# Nanobody replacements against a Paenibacillus thioredoxin

Target, thiol reductase thioredoxin from Paenibacillus: MKKLSSASEFEREIQGDQTAVVKFYADWCPDCKRLDQHFGQIISEYPTFNFYDVNVEELVDVAEGQDVRGIPSLLVFRNGQKVAHLHSANLKTPQQARDFLNTL

Starting nanobody (VHH), numbered sequentially along the chain: QVQLQESGGGLVQAGGSLRLSCVASGRDFSERAIVWFRQAPGKERKFVAAIYQTTPYYAESVKGRFTISRDNAKNTVHLQMNSLKPEDTAVYYCHSANSDDVYGYWGKGTQVTVSS

Predicted complex (target, then binder):
Amino acid sequence: MKKLSSASEFEREIQGDQTAVVKFYADWCPDCKRLDQHFGQIISEYPTFNFYDVNVEELVDVAEGQDVRGIPSLLVFRNGQKVAHLHSANLKTPQQARDFLNTL
Amino acid sequence: QVQLQESGGGLVQAGGSLRLSCVASGRDFSERAIVWFRQAPGKERKFVAAIYQTTPYYAESVKGRFTISRDNAKNTVHLQMNSLKPEDTAVYYCHSANSDDVYGYWGKGTQVTVSS
Repeated sequence: MKKLSSASEFEREIQGDQTAVVKFYADWCPDCKRLDQHFGQIISEYPTFNFYDVNVEELVDVAEGQDVRGIPSLLVFRNGQKVAHLHSANLKTPQQARDFLNTL
Repeated sequence: QVQLQESGGGLVQAGGSLRLSCVASGRDFSERAIVWFRQAPGKERKFVAAIYQTTPYYAESVKGRFTISRDNAKNTVHLQMNSLKPEDTAVYYCHSANSDDVYGYWGKGTQVTVSS
């Protein structure tokens, strides 16, 4: 999983035709830390997806532009287009992440 | 609505120190993350430091030089900035957020200028 550290990098990495899954987080977020304990296993279950992190405190304008109000959130892109958005209210357990990714 | 007021900015020579304060109105101060950002002209806002409950977090560029602290009785967060460098020159913003509202509330900013 690759951390995106600039808006330019975010824009480049979402342009491919492979499914890009972007996890939005903050270092102070308890739910984000709990999800992180399980996210490595989740990544291994979807080898055809590219997984990325965005720290919402570092890339504030990216998070705002993508309508990320709560954390953690999963956003999915193909060819530069957001094709799915799992809001933080529906991302409380690892199984919720799996259920979401299985719809892709 | 929460209102945030920053103070303590100013002009200082390289190697000097400044102490920023962020005072918040509202009863939920202790339950929110308080985050300092800075923005140089023509640049994106950059994370500086945050405190959530009692745990501080720092950007790598300020670790060892800046210290964030919180006084919940006074609804105040302080950012002690030591060993200041010209690249620390920016408007510093205080931001209050939580996991369900990352946009949160923003102060108006305070200018910090570090001369060589």

All structures and binding effects described here are computed rather than measured.

## Y52D and Y57L

This mutant, with Y52D and Y57L in CDR2, is predicted to bind worse than the starting design, which remains the running best. Binder Tyr52 rests on target Pro30, whereas aspartate finds no stable partner. At position 57, leucine keeps tyrosine's contact with target Trp28 but loses Asp27. Less aromatic surface may be the cause, although the two effects cannot be separated.

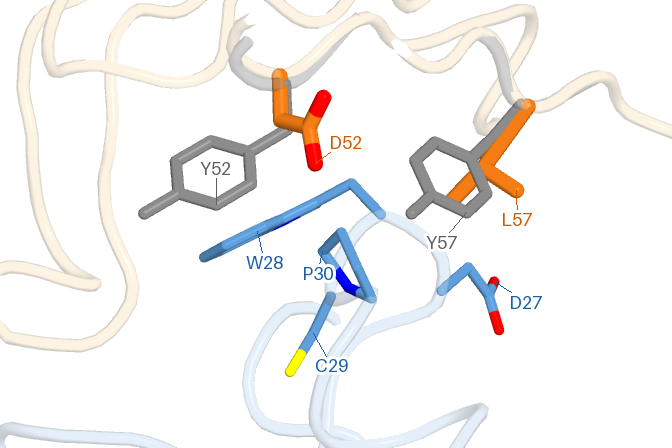
Y52D and Y57L near target Asp27, Trp28, Cys29 and Pro30, with the old binder superposed on the new pose (old side chains gray, new orange, target residues blue). Each close-up shows one of several predicted models, with close polar atoms joined by dashes; a bond that most other predictions lack is treated as absent in the text.

## Y103F

Y103F, in CDR3, leaves predicted binding essentially unchanged and is not kept. Phenylalanine still lies against target Glu64, Val68 and Arg69 and also reaches Ala63, but lacks tyrosine's hydrogen bond to the Val68 backbone. That bond therefore appears dispensable.

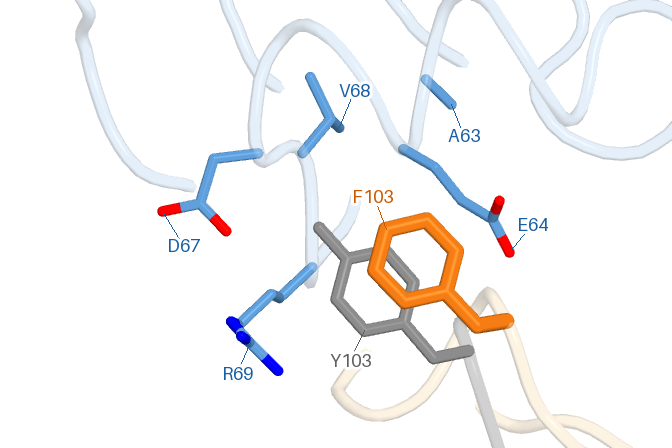
Y103F beside target Ala63, Glu64, Asp67, Val68 and Arg69.

## I34M

With I34M in CDR1, predicted affinity is higher, and the mutant becomes the running best. Neither side chain contacts the target consistently. Elsewhere, binder Tyr57 gains a hydrogen bond to target Lys33, while binder Tyr103 loses its bond to Val68. The effect may be indirect, as the contacts do not clearly explain it.

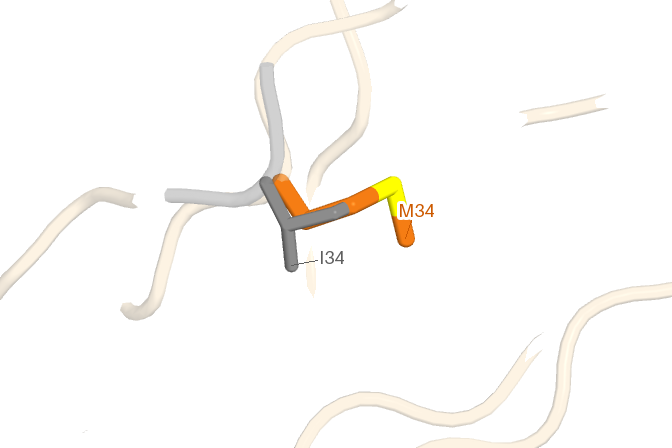
I34M, with no target residue near enough to be drawn.

## Y57F and Y103E

Together, Y57F and Y103E greatly reduce predicted binding and are discarded. Binder Phe57 touches target Trp28 and Lys33 but gives up the Lys33 hydrogen bond and the Asp27 contact. Binder Glu103 loses tyrosine's packing and brings a negative charge close to target Glu64. Repulsion is a plausible contributor, though neither replacement is isolated and framework contacts also shift.

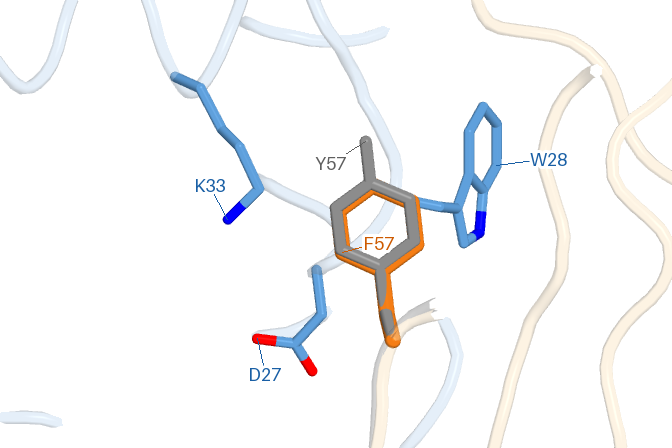
Y57F near target Asp27, Trp28 and Lys33, with the old binder superposed on the new pose.

## Y52H and S99D

The mutant carrying Y52H and S99D ranks worse, so the running best stands. Binder His52 preserves packing on target Trp28 and Pro30 and adds a hydrogen bond to the Trp28 backbone. In CDR3, Asp99 retains serine's main-chain bond to target Ile71 but sits near target Asp31. These like charges may outweigh any benefit from histidine.

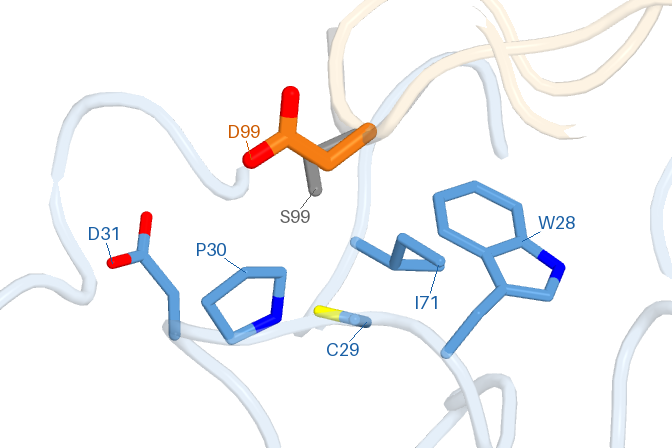
S99D near target Trp28, Cys29, Pro30, Asp31 and Ile71.

## E31T and V102I

Predicted binding is improved by E31T with V102I, and both are carried forward. CDR1 position 31 has no lasting target contact before or after. In CDR3, Ile102 keeps valine's backbone bond to target Arg69 and its packing on Arg69 and Ile71, while extending to Val56 and Val68. The extra carbon plausibly fills this hydrophobic patch more fully, although E31T may contribute and binder Asp100 also gains a salt bridge to target Lys92.

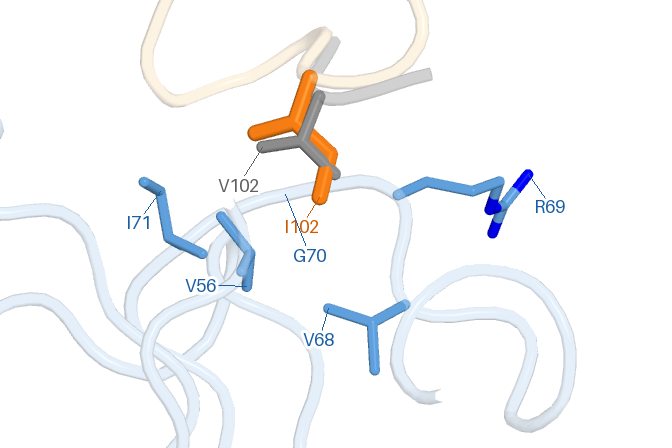
V102I among target Val56, Val68, Arg69, Gly70 and Ile71.

## D101L and I102D

D101L with I102D ranks far worse and is dropped. The mutant cannot be placed reliably on the target, so its contacts are unknown. In the running best, binder Asp101 only grazes target Arg69, whereas Ile102 sits against Val56, Val68 and Ile71. A carboxylate would probably be costly among those nonpolar side chains.

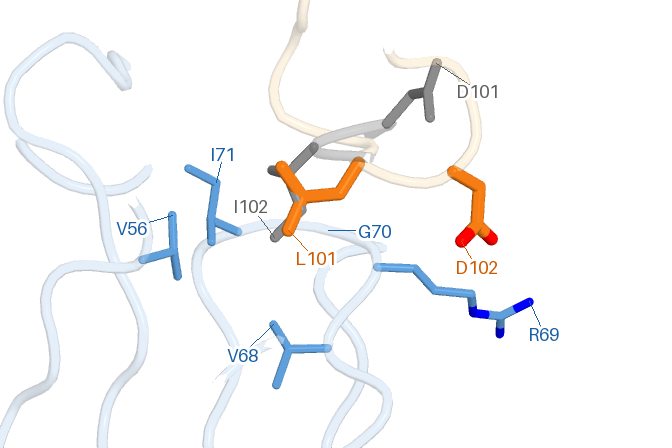
D101L and I102D superposed on the earlier design's pose, near target Val56, Val68, Arg69, Gly70 and Ile71.

## Y103L and G104A

Y103L combined with G104A is predicted to bind better, giving a new running best. Binder Tyr103, which in the preceding design again bonds to the target's Val68 backbone and packs against Val68 and Arg69, gives way to a leucine lying against Glu64 and Arg69. Position 104 stays out of steady contact, though alanine may stiffen CDR3. Binder Arg45 now reaches target Val60 and binder Asp101 bonds to the Arg69 backbone, while the links to target Lys33 and Lys92 disappear. Neither replacement can be credited alone.

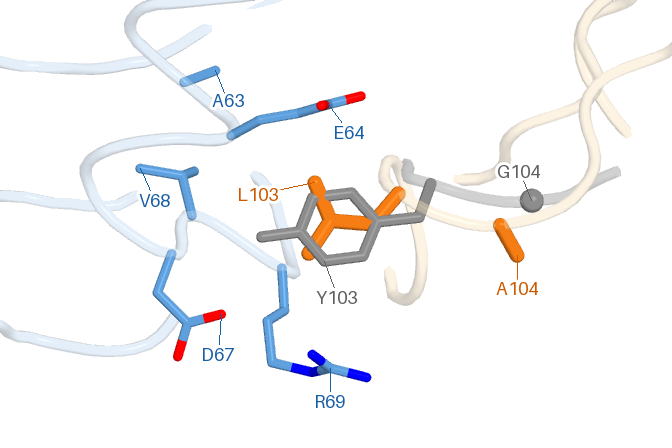
Y103L and G104A near target Ala63, Glu64, Asp67, Val68 and Arg69.

## A97K

Predicted affinity is much lower with A97K in CDR3, and alanine is retained. Both residues touch target Trp28, and lysine adds a salt bridge to target Glu57. The ion pair apparently cannot compensate for fitting a long side chain where a methyl group sat.

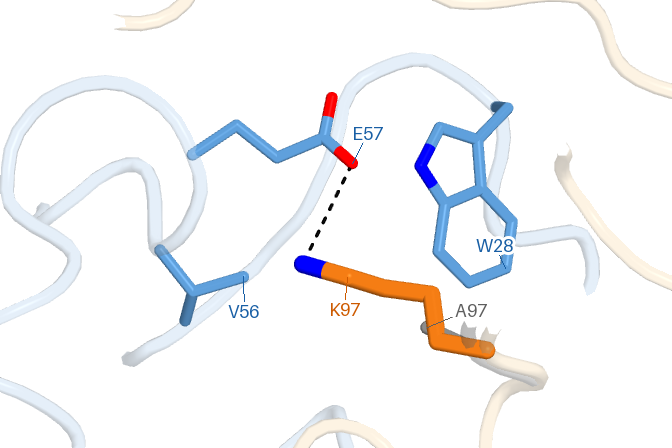
A97K beside target Trp28, Val56 and Glu57.

## N98M and S99Y

The pair N98M and S99Y is expected to hurt considerably and is not adopted. Binder position 98 only brushes target Trp28 with either side chain. Binder Tyr99 maintains the backbone bond to target Ile71 and adds packing on Trp28. No lost contact explains the result, though the added bulk might strain CDR3.

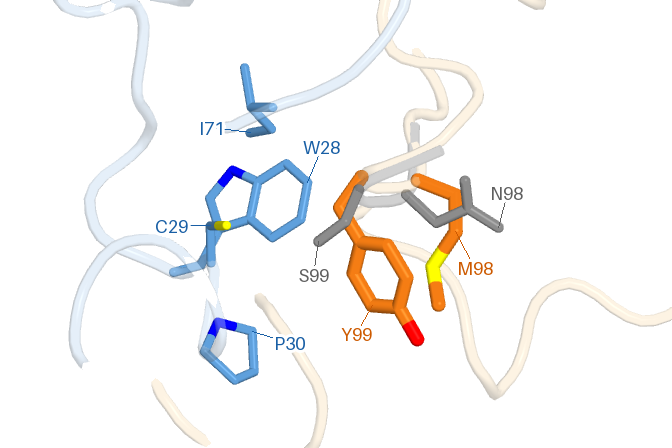
N98M and S99Y near target Trp28, Cys29, Pro30 and Ile71.

## Y52N

Y52N alone sharply reduces predicted binding, so tyrosine stays. Its ring covers target Trp28 and Pro30, while asparagine scarcely reaches Trp28 and loses Pro30. This single replacement suggests that the two target rings need a broad partner at binder position 52.

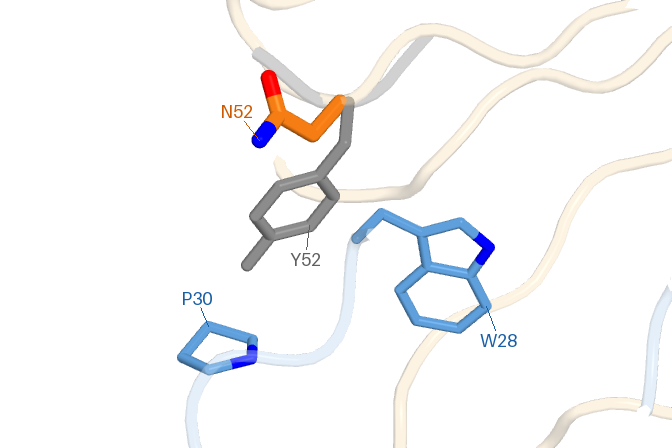
Y52N beside target Trp28 and Pro30.

## A33I and Y57W

With A33I in CDR1 and Y57W, the mutant ranks far worse and is set aside. Both larger residues still touch target Trp28, but binder Trp57 loses target Asp27. Binder Tyr52 also comes away from Trp28 and Pro30, and binder Ala97 from Trp28. Enlargement here seems to displace useful neighbors.

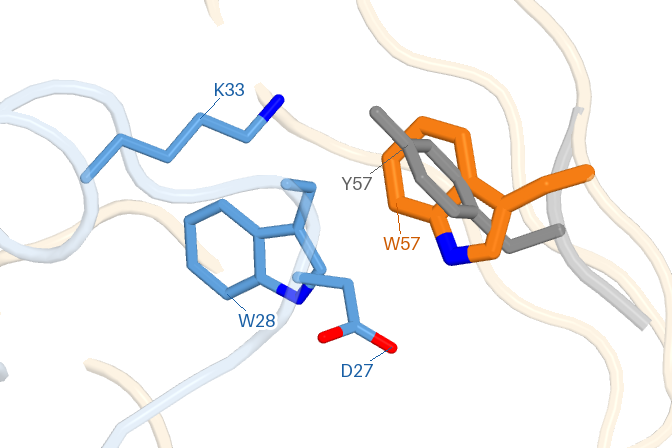
Y57W near target Asp27, Trp28 and Lys33.

## A97W

A97W is predicted to bind much worse, leaving the running best in place. Tryptophan extends alanine's contact with target Trp28 to Val56 and Ile71, and binder Asp100 regains its salt bridge to target Lys92. These gains do not account for the outcome. Taken with A97K, it suggests that position 97 suits a small residue.

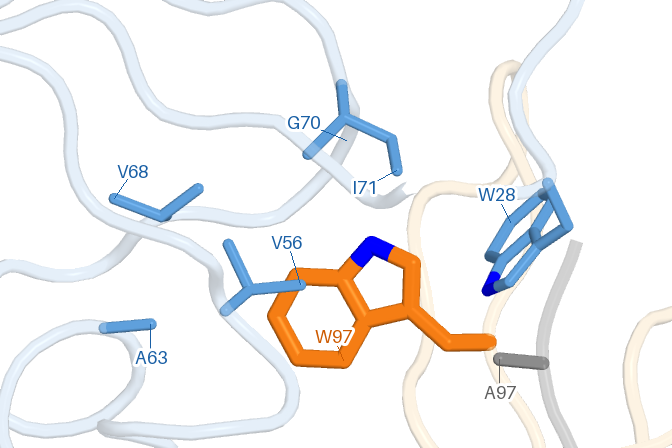
A97W among target Trp28, Val56, Ala63, Val68, Gly70 and Ile71.

## Y52L and D101L

Predicted affinity is far lower for Y52L with D101L, and neither is kept. Binder Leu52 still touches target Trp28 and Pro30, though without a flat ring. Binder Leu101 loses the backbone bond to target Arg69, and binder Arg45 leaves target Val60. Either replacement could be responsible, and new contacts, including those from binder Asp100 to target Ser88 and Lys92, do not make up the loss.

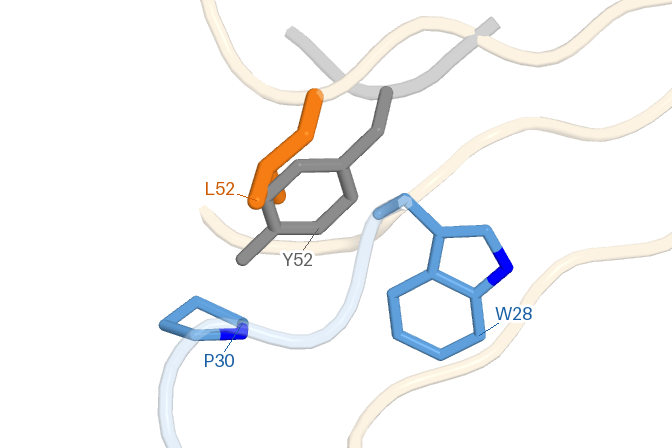
Y52L beside target Trp28 and Pro30.

## A50N

Predicted binding is about unchanged by A50N in CDR2, which is not carried forward. Alanine lies at the edge of contact with target Trp28 and Glu57, whereas asparagine packs against Glu57 and hydrogen-bonds to it. The new bond may only repay the cost of removing water from the polar groups.

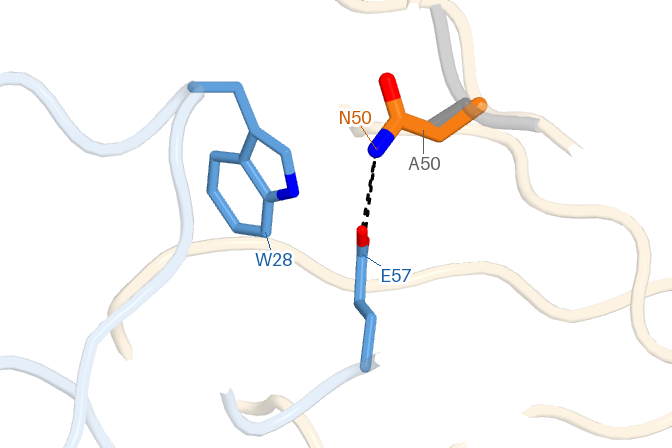
A50N beside target Trp28 and Glu57.

## Y52G and Y57Q

Introducing Y52G and Y57Q makes the design rank much worse, and both tyrosines remain. Binder Gly52 has no stable target contact, and Gln57 retains only target Asp27. Neither position now covers target Trp28, consistent with a need for aromatic packing there.

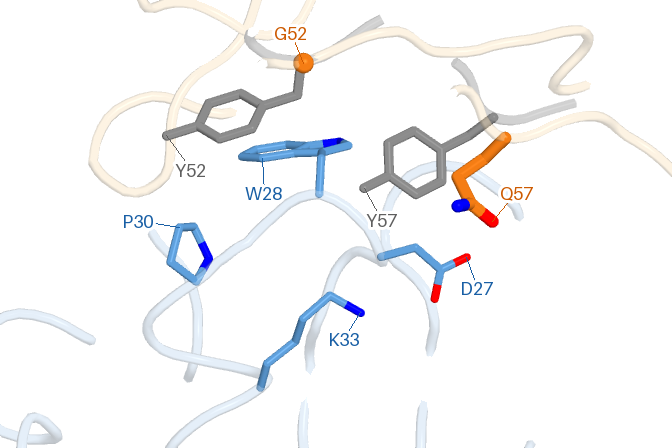
Y52G and Y57Q near target Asp27, Trp28, Pro30 and Lys33.

## Y52F and L103V

Y52F with L103V ranks about level with the running best and does not replace it. Binder Phe52 reproduces the packing on target Trp28 and Pro30, suggesting that the ring matters more than the hydroxyl. The shorter Val103 keeps target Arg69 but loses Glu64. Binder Asp101 loses its backbone bond to Arg69, while Asp100 pairs with target Lys92.

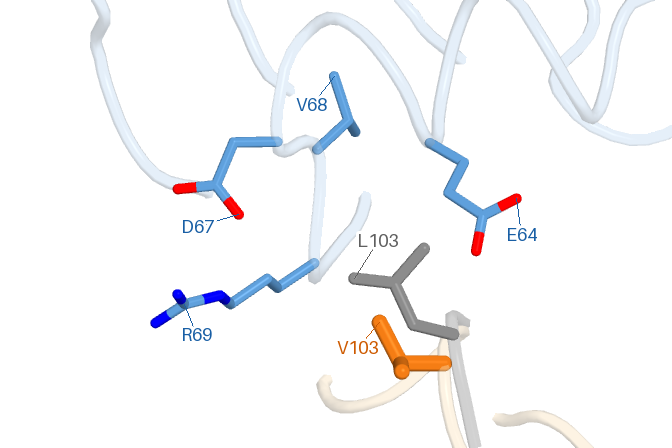
L103V near target Glu64, Asp67, Val68 and Arg69.

## A33F

A33F is expected to hurt substantially and is rejected. Phenylalanine keeps alanine's contact with target Trp28 and adds Glu57, but binder Tyr52 loses Trp28 and Pro30, and binder Tyr57 loses Asp27. As with the A33I mutant, bulk appears to push CDR2 out of position.

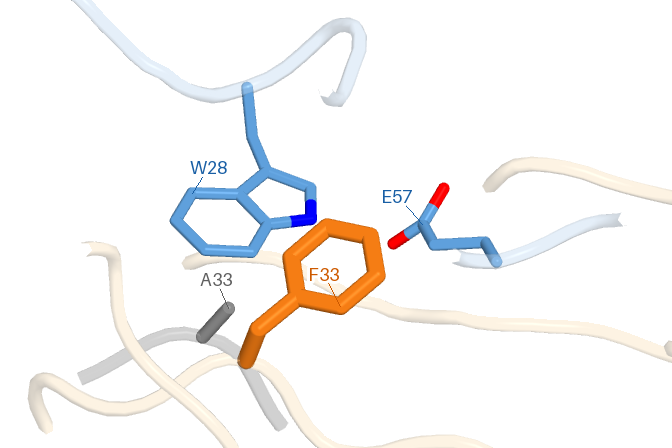
A33F beside target Trp28 and Glu57.

## Final design

The overall best carries E31T, I34M, V102I, Y103L and G104A. It is predicted to bind far better than the starting nanobody, with a confidently modelled interface.

Final sequence: QVQLQESGGGLVQAGGSLRLSCVASGRDFSTRAMVWFRQAPGKERKFVAAIYQTTPYYAESVKGRFTISRDNAKNTVHLQMNSLKPEDTAVYYCHSANSDDILAYWGKGTQVTVSS

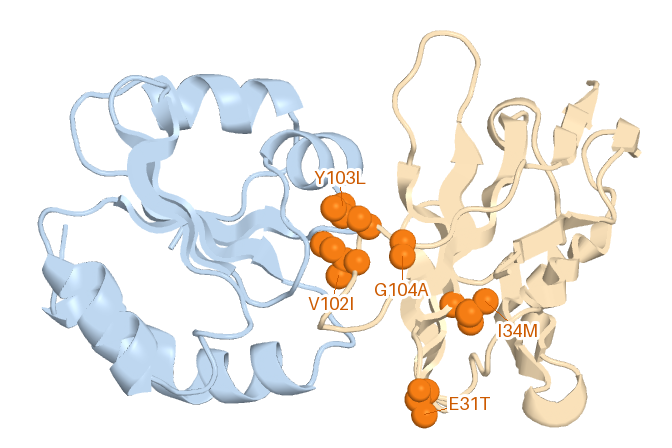
The final complex, with the target pale blue, the binder pale orange and side chains that differ from the start as orange spheres.

## What the predictions favor

Around target Trp28 and Pro30, the predictions favor small binder residues at 33 and 97 alongside aromatic rings at 52 and 57. Tyrosine serves at both ring positions, and phenylalanine appears acceptable at 52.

Along the target's Val68 to Ile71 loop, binder Ser99, Asp101 and Ile102 supply backbone hydrogen bonds. Position 102 favors a branched hydrophobic side chain that also reaches target Val56, and 103 accepts uncharged residues such as leucine. The framework completes the interface: binder Phe37 and Phe47 meet target Glu57, Phe37, Arg45 and Trp106 cover Val60, and Arg45 forms salt bridges with Asp61 and Glu64.

The predictions disfavor bulk at binder positions 33 and 97 and small polar residues at 52. Acidic residues at 99, 102 and 103 also look unfavorable, although each appears only alongside another replacement. An added salt bridge or hydrogen bond does not by itself raise predicted affinity, and preserving the fit around Trp28 appears to matter more.